The target is the hydrogenase assembly protein HupF from Desulfobulbaceae.

Target sequence: MCLAIPLQVRDLKYEEEGAEPSVAVVAGAGISKEIRLDMVDRLPEPGEYVIVHAGFAIHTLSAEEAEQNLGLLRAMAESLAKAGQLPEILPE

Starting nanobody, numbered sequentially along its chain: QVQLQESGGGLVQAGGSLRLSCAASGSISNFDYMGWYRQAPGKQRELVAHSKSDGRTNYADSVKGRFTISRDNAKNTVYLQMNSLKPEDTAVYYCNALRIYGSKPAPEYWGQGTQVTVSS

A model of the two together, with the target as the first chain:
């Protein structure tokens, strides 16, 4: 089981003037890349985060939601490294 | 706990059709994202088609107009209808799902794959 890490939206790109953005530049975990926005549940603003899959944003998180998400991931990673066990709080 | 099982693969002549099925243990309404990927020998795994629970879909350019992804939430199944098959479509096809719950970590699941072979 793999868990997606939220990436921060740094910039938005537009295909046409007045159109909704089609691509975001995202960064996190030492990487920066362009991803498509045509599958996301709501369009992000710069500073918000997205869950990325196959080069597409799938889900938008506010900065507060992303902080909660990353906090849970960090806690799970610390628990796993310390005890060598799978965290019981992970969703199935 | 969650398991994805593909079926419907096989050998087919170029120009033929196949319908792949991916049955999920548990409710697929818990998965916001479901998709089909494929991997040919010596190549990287690539997206074929994917769908969101709200009905949005997207397809790789190489399959647009030939392949259709669909869902049946009552049967916990996602389908890939593959028409006008070409030898280049030969690959192992994998079902994929992502469970999204608000701000919680989003687990990802993969099936074991089903072989599709298209002869010329």
């Amino acid at each position: 089981m793999c868990l997606a890490i939220p990436l921060q939206v740094r910039d938005l790109k537009y295909e046409e003037e007045g159109a909704e953005p089609s691509v975001a530049v995202v960064a996190g975990a030492g990487i920066s890349k362009e991803i498509r926005l045509d599958m996301v549940d709501r369009l992000p603003e710069p500073g918000e985060y997205v869950i990325v899959h196959a080069g597409f944003a799938i889900h938008t998180l506010s900065a507060e939601e992303a902080e909660q998400n990353l906090g849970l991931l960090r806690a799970m990673a610390e628990s796993l490294a310390k005890a060598g066990q799978l965290p019981e709080i992970l969703p199935e | 706990q969650v398991q994805l099982q593909e079926s419907g693969g096989g050998l087919v002549q170029a120009g033929g059709s196949l319908r792949l099925s991916c049955a999920a243990s548990g409710s697929i309404s818990n998965f916001d994202y479901m998709g089909w990927y494929r991997q040919a020998p010596g190549k990287q795994r690539e997206l074929v088609a994917h769908s969101k629970s709200d009905g949005r879909t997207n397809y790789a350019d190489s399959v647009k107009g030939r392949f259709t992804i669909s869902r049946d939430n009552a049967k916990n199944t996602v389908y890939l209808q593959m028409n006008s098959l070409k030898p280049e479509d030969t690959a192992v096809y994998y079902c994929n799902a992502l469970r999204i719950y608000g701000s919680k970590p989003a687990p990802e699941y993969w099936g074991q794959g089903t072989q599709v072979t298209v002869s010329s």

All structures and changes in binding described here are computed, and none has been checked by measurement.

Swap in Tyr33→Thr and the nanobody is predicted to end up a much weaker binder. In the starting design, our first incumbent, this CDR1 tyrosine rests against the target's His53 and Ile58. Threonine is probably too short to replace the ring, though the mutant yields no reliable bound structure to inspect. Tyr33 stays.

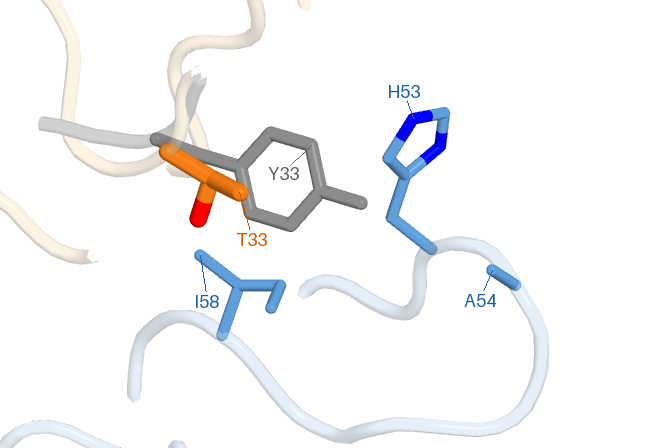
Tyr33→Thr is overlaid on the incumbent's pose, with the old side chain in gray, the new one in orange and target residues His53, Ala54 and Ile58 in blue. Here and below, any dashes link polar atoms that lie close in one sampled model; some don't hold up in repeat predictions, and the text doesn't count them.

The thing to know about Glu108→Lys is that it greatly weakens the predicted interaction. This CDR3 glutamate lies against the target's His53 and hydrogen-bonds to it, while its backbone pairs with that of target Cys2. A longer, positively charged side chain may fit poorly here, but the mutant cannot be placed with confidence.

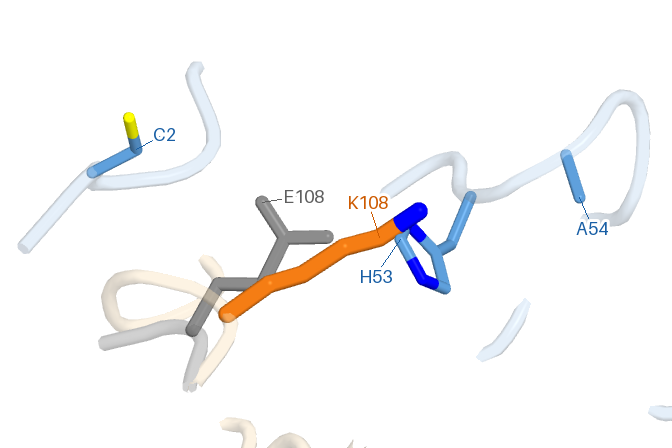
Glu108→Lys is overlaid on the incumbent's pose beside target Cys2, His53 and Ala54.

Under Glu108→Val, the interface is expected to become far weaker. Valine's side chain cannot hydrogen-bond to target His53, and its branching might disturb the backbone pairing with target Cys2. Without a dependable pose, both ideas remain inferences.

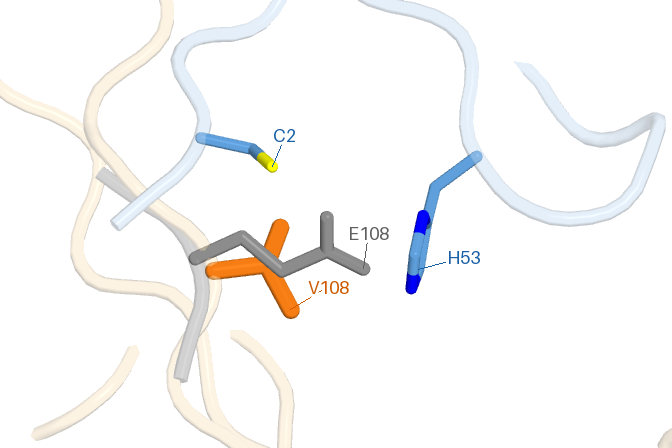
Glu108→Val is overlaid on the incumbent's pose beside target Cys2 and His53.

Put in Glu108→Met and predicted binding falls steeply, again with no trustworthy pose. Methionine is flexible, uncharged and close to glutamate in length, so similar reach alone seems insufficient next to target His53.

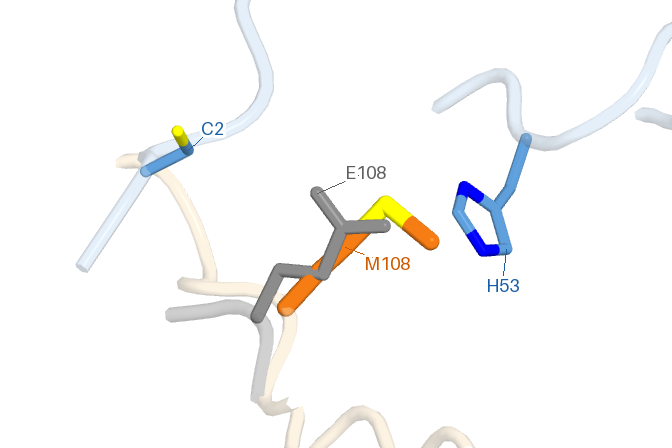
Glu108→Met is superimposed on the incumbent, with target Cys2 and His53 drawn.

What Asn58→Thr does is sharply weaken the modelled interaction. In CDR2, Asn58 hydrogen-bonds to the target's Asp38 and sits against its Met39 and Phe56. Threonine is also polar, but it branches closer to the backbone and may not fit the same space. The mutant's placement is too uncertain to tell, and Asn58 is kept.

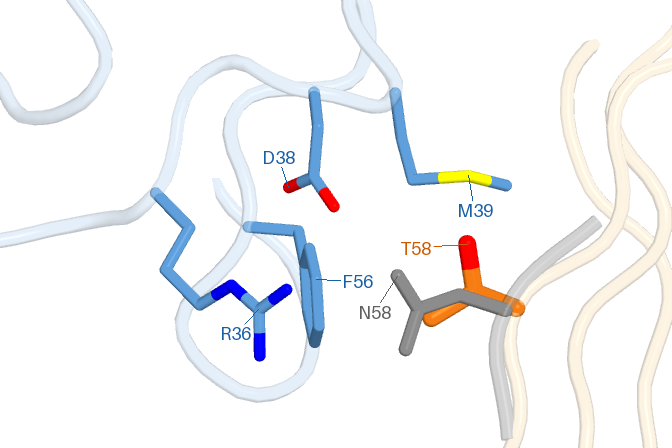
Asn58→Thr is overlaid on the incumbent's pose among target Arg36, Asp38, Met39 and Phe56.

With Tyr33→Glu, the computed interface becomes much weaker, and no convincing pose emerges. A likely cost is trading a broad ring for a carboxylate, which prefers water to a nonpolar neighbor such as target Ile58.

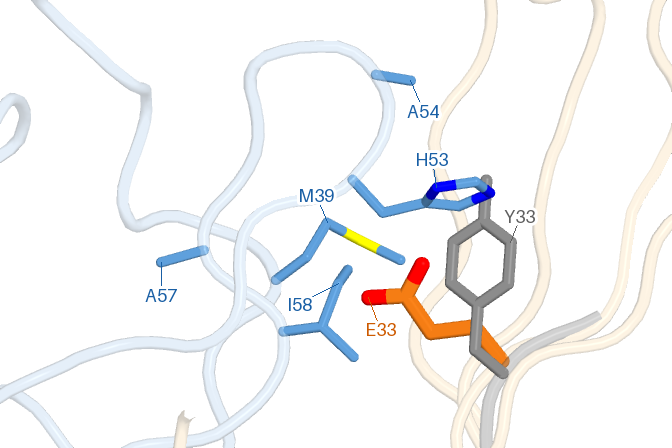
Tyr33→Glu is superimposed on the incumbent near target Met39, His53 and Ile58.

Swap in Glu108→Asp and the nanobody ends up a weaker predicted binder. Aspartate keeps the packing and hydrogen bond with target His53, but the backbone bond to target Cys2 is lost and the pose shifts. The binder's Tyr33 leaves target His53 and gains hydrogen bonds to target Ile58 and His59. Binder His50 loses target Phe56, and binder Lys52 loses its bond to target Met39. Keeping the acid appears to limit the damage, although its shorter reach may pull the binder out of position.

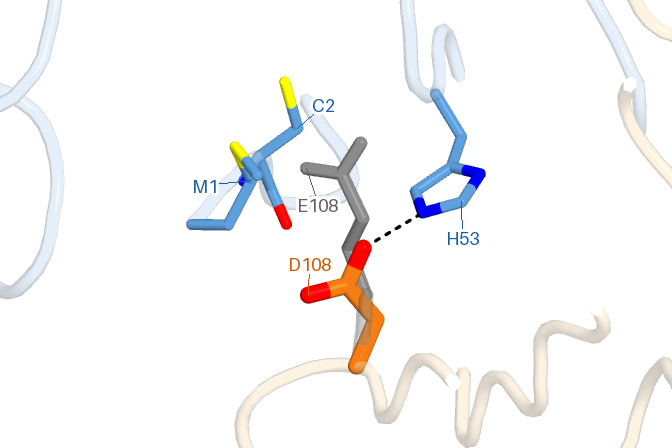
Glu108→Asp is shown with target Met1, Cys2 and His53.

The thing to know about Glu108→Tyr is that it severely weakens the predicted interaction. No reliable pose is found, but a bulky ring plausibly crowds the spot between target Cys2 and His53. The incumbent keeps its glutamate.

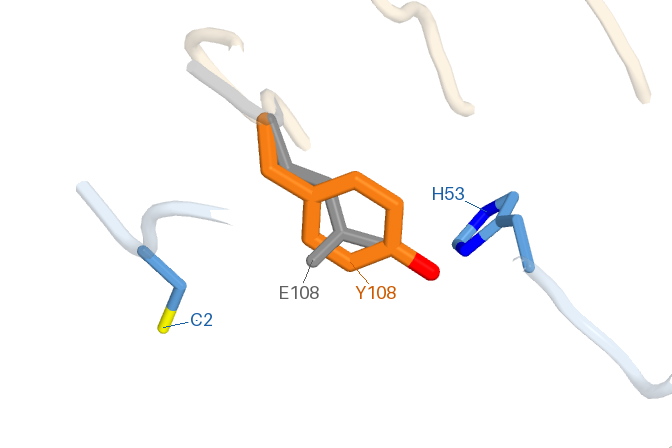
Glu108→Tyr is overlaid on the incumbent's pose next to target Cys2 and His53.

Under Pro105→Ala, the interface is predicted to become weaker. This CDR3 proline nestles against the target's Leu3 and its helix residues Leu72 and Leu73. Alanine reaches only Leu3, and the binder's Ser103 loses its backbone hydrogen bond to target Asn69. Proline probably both fills the leucine patch and holds the loop in shape.

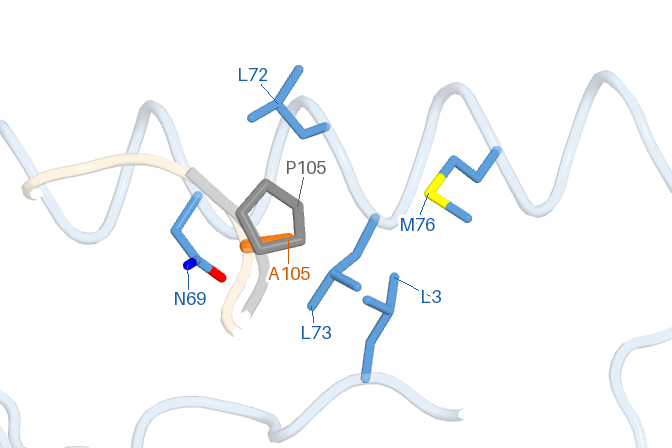
Pro105→Ala is shown with target Leu3, Asn69, Leu72 and Leu73.

Bring in Tyr33→Arg and the nanobody is expected to bind far more weakly. Arginine is long enough to reach target His53 and Ile58, yet the mutant has no well-defined pose. A flexible, charged chain seems a poor substitute for the aromatic ring.

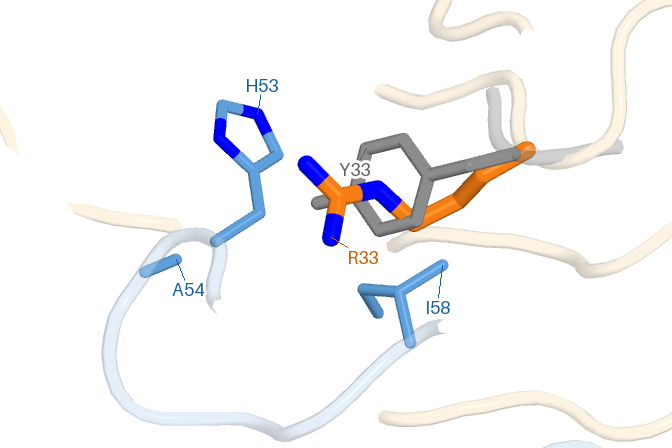
Tyr33→Arg is superimposed on the incumbent near target His53, Ala54 and Ile58.

The predicted effect of Asn58→Gly is to weaken the interaction. Glycine gives up the hydrogen bond to target Asp38 and the contact with target Phe56, and only grazes target Met39. Removing the side chain costs less than threonine does, which suggests that an ill-fitting shape is worse here than a gap.

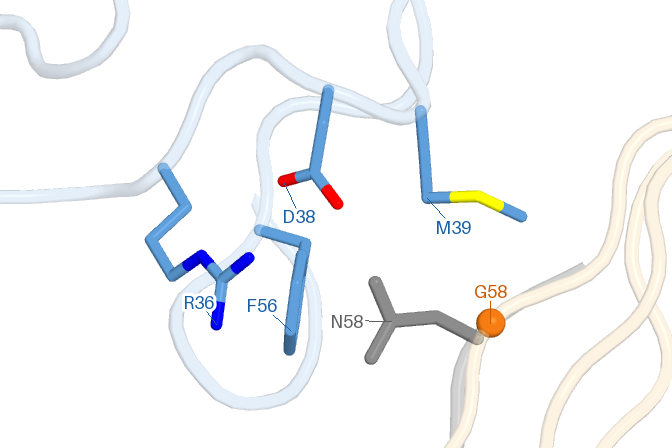
Asn58→Gly is shown with target Arg36, Asp38, Met39 and Phe56.

Under Pro107→Trp, the modelled interface becomes neither clearly stronger nor weaker. The CDR3 proline touches the target's Met1 and Leu3, and tryptophan keeps both while adding target Met76. There is evidently room for bulk, but extra contact need not bring a benefit. The incumbent retains Pro107.

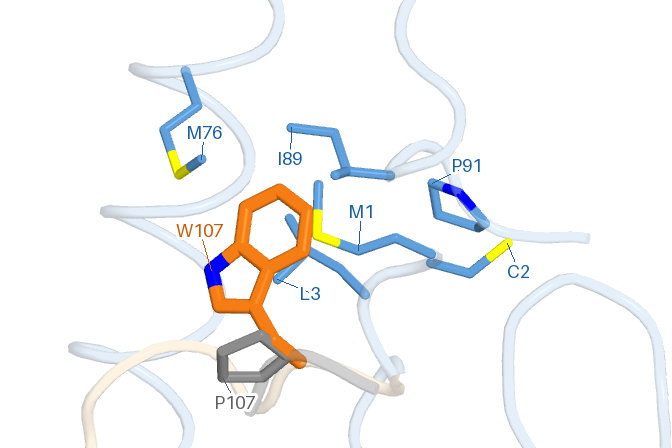
Pro107→Trp is shown with target residues including Met1, Leu3 and Met76.

Swap in Lys52→Phe and predicted binding ends up weaker. This CDR2 lysine hydrogen-bonds to the target backbone at Met39 and Ile58, and also leans on Ile58. A phenyl ring cannot donate such bonds, which may be why the mutant adopts a different pose, with Phe52 against target Asp11. Lys52 stays.

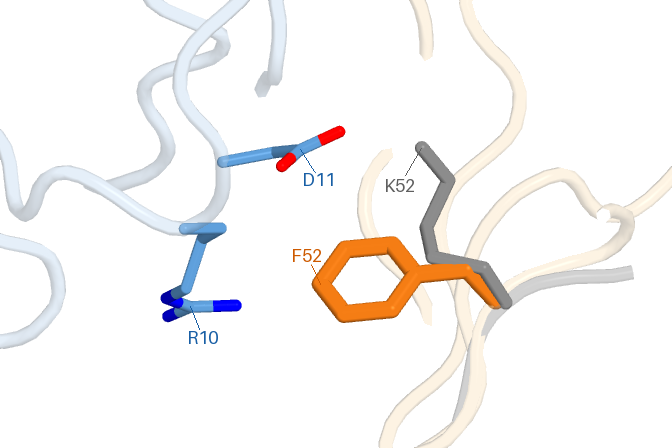
Lys52→Phe is shown near target Arg10 and Asp11, with the incumbent overlaid on the mutant's pose.

The thing to know about Ile100→Val is that it leaves the predicted interaction about where it was. Either CDR3 side chain rests on target His59, so isoleucine's extra carbon seems to contribute little. The starting design remains the incumbent.

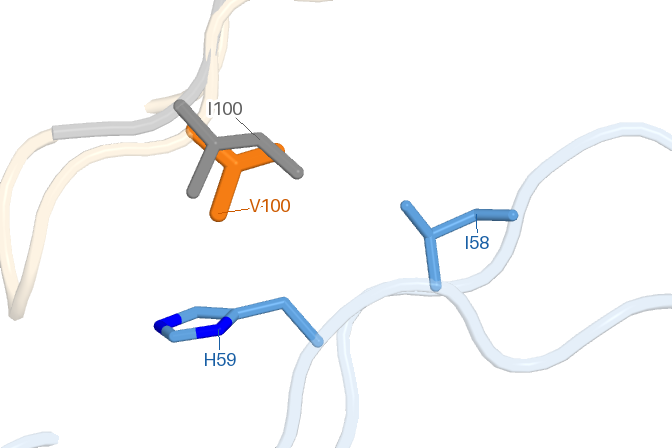
Ile100→Val is shown with target Ile58 and His59.

Under Ile100→Phe, the interface is predicted to become stronger. The ring keeps target His59 and extends to target Ile51 and Ile58, all strand residues. Elsewhere, the binder's framework residues Tyr37 and Trp110 gain packing against target His53, and its Ser103 against target Gln68. In exchange, binder Lys52 stops leaning on target Ile58, and binder Glu108 loses both its packing and its hydrogen bond with His53. Fuller coverage of the nonpolar strand surface probably outweighs these losses. This mutant becomes the incumbent.

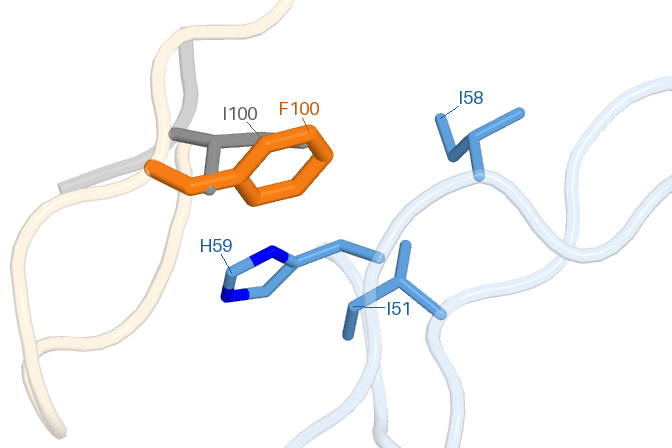
Ile100→Phe is shown with target Ile51, Ile58 and His59.

Add Pro105→Glu and the nanobody ends up a far weaker predicted binder. It takes a different pose, with Glu105 against the target's Ile31 and Lys33 instead of its Leu3, Leu72 and Leu73. Burying a charge among those leucines is presumably too costly, and Pro105 is kept.

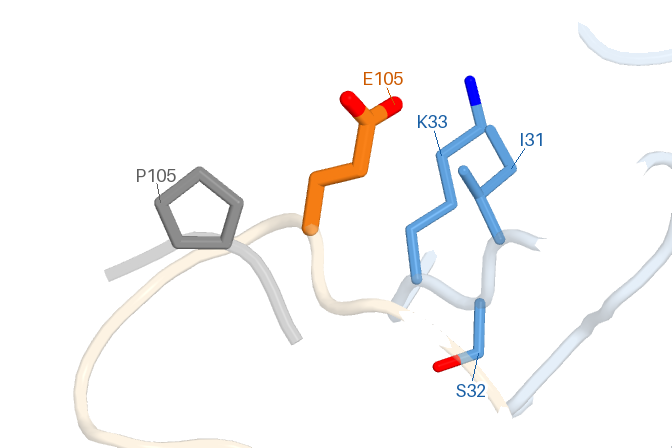
Pro105→Glu is shown near target Ile31, Ser32 and Lys33, with the incumbent overlaid on the mutant's pose.

What Tyr33→His does is weaken the computed interaction. The smaller ring still meets target Ile58 but no longer meets target His53, which the binder's Leu98 also loses. The penalty is milder than with the nonaromatic substitutions, suggesting that histidine does part of tyrosine's job. Tyr33 stays.

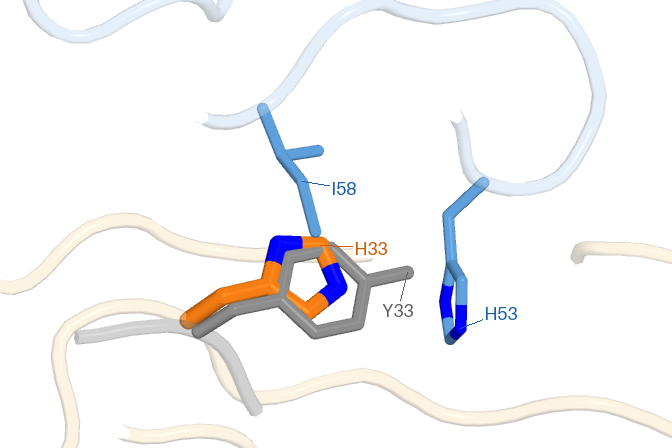
Tyr33→His is shown with target His53 and Ile58.

With Ser103→His, the interface is expected to become stronger. Like serine, the CDR3 histidine lies against Glu65 and Gln68 on the target helix, hydrogen-bonds to Gln68 and makes a backbone bond to target Asn69. Meanwhile, the binder's Pro105 loses touch with target Leu3. These contacts do not explain the gain, although the larger ring may cover the helix more fully. The substitution joins Phe100 in the new incumbent.

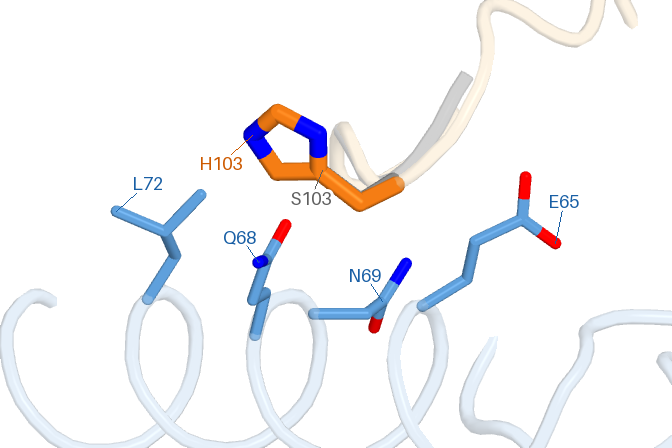
Ser103→His is shown with target Glu65, Gln68, Asn69 and Leu72.

Swap in Pro105→Leu and the nanobody is predicted to bind much more weakly. Leucine keeps the target's Leu72 and Leu73 and recovers its Leu3, and binder Lys52 again leans on target Ile58. However, binder His103 loses its packing and hydrogen bond with target Gln68, and binder Arg56 loses its bond to the backbone of target Asp38. Nonpolar contact alone apparently cannot replace the loop shape that proline provides, and the incumbent stands.

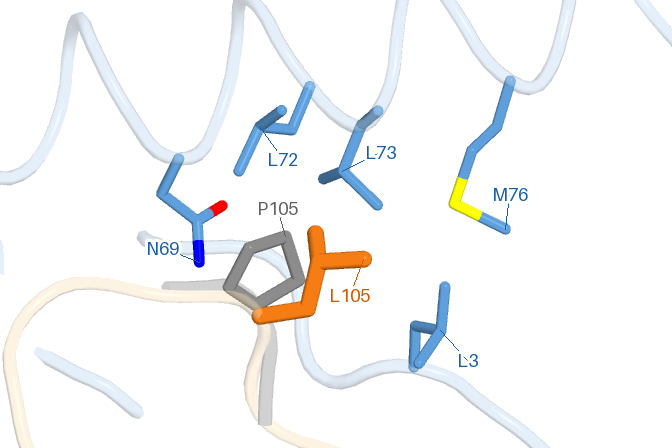
Pro105→Leu is shown with target Leu3, Asn69, Leu72 and Leu73.

The best design overall carries Ile100→Phe and Ser103→His. It is predicted to bind far better than the starting nanobody, with moderate confidence in the modelled interface.

Final sequence: QVQLQESGGGLVQAGGSLRLSCAASGSISNFDYMGWYRQAPGKQRELVAHSKSDGRTNYADSVKGRFTISRDNAKNTVYLQMNSLKPEDTAVYYCNALRFYGHKPAPEYWGQGTQVTVSS

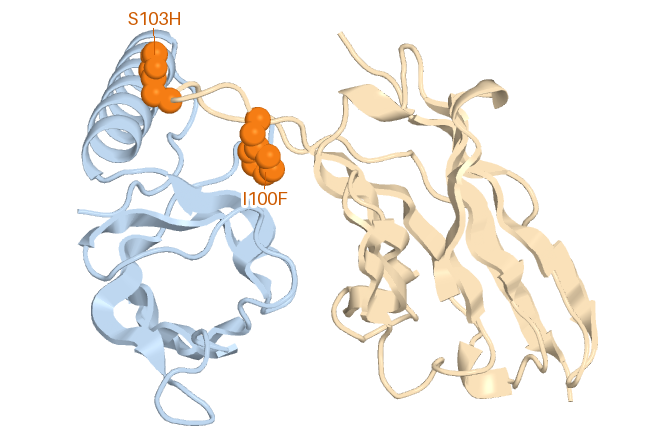
The final complex has the target in pale blue and the binder in pale orange, with the side chains from Ile100→Phe and Ser103→His as orange spheres.

Against HupF, the predictions favor aromatic rings over the target's strands: tyrosine at binder position 33 for His53 and Ile58, and phenylalanine at 100 for Ile51, Ile58 and His59. Along the target's helix, they favor histidine at binder position 103 beside Glu65 and Gln68, and proline at 105 against Leu72 and Leu73. In CDR2, they prefer lysine at 52 to bond with the target backbone, and asparagine at 58 beside target Met39 and Phe56. Glutamate is preferred at binder position 108, where the backbone pairs with target Cys2, although its alternatives were all tested before its His53 contact was lost.

The predictions argue against smaller or charged residues at binder position 33, a nonpolar ring at 52, threonine or glycine at 58, and every replacement tried at 105 and 108, even the conservative Glu108→Asp. Tryptophan at 107 and valine at 100 are tolerated in the starting design, but neither brings a predicted gain.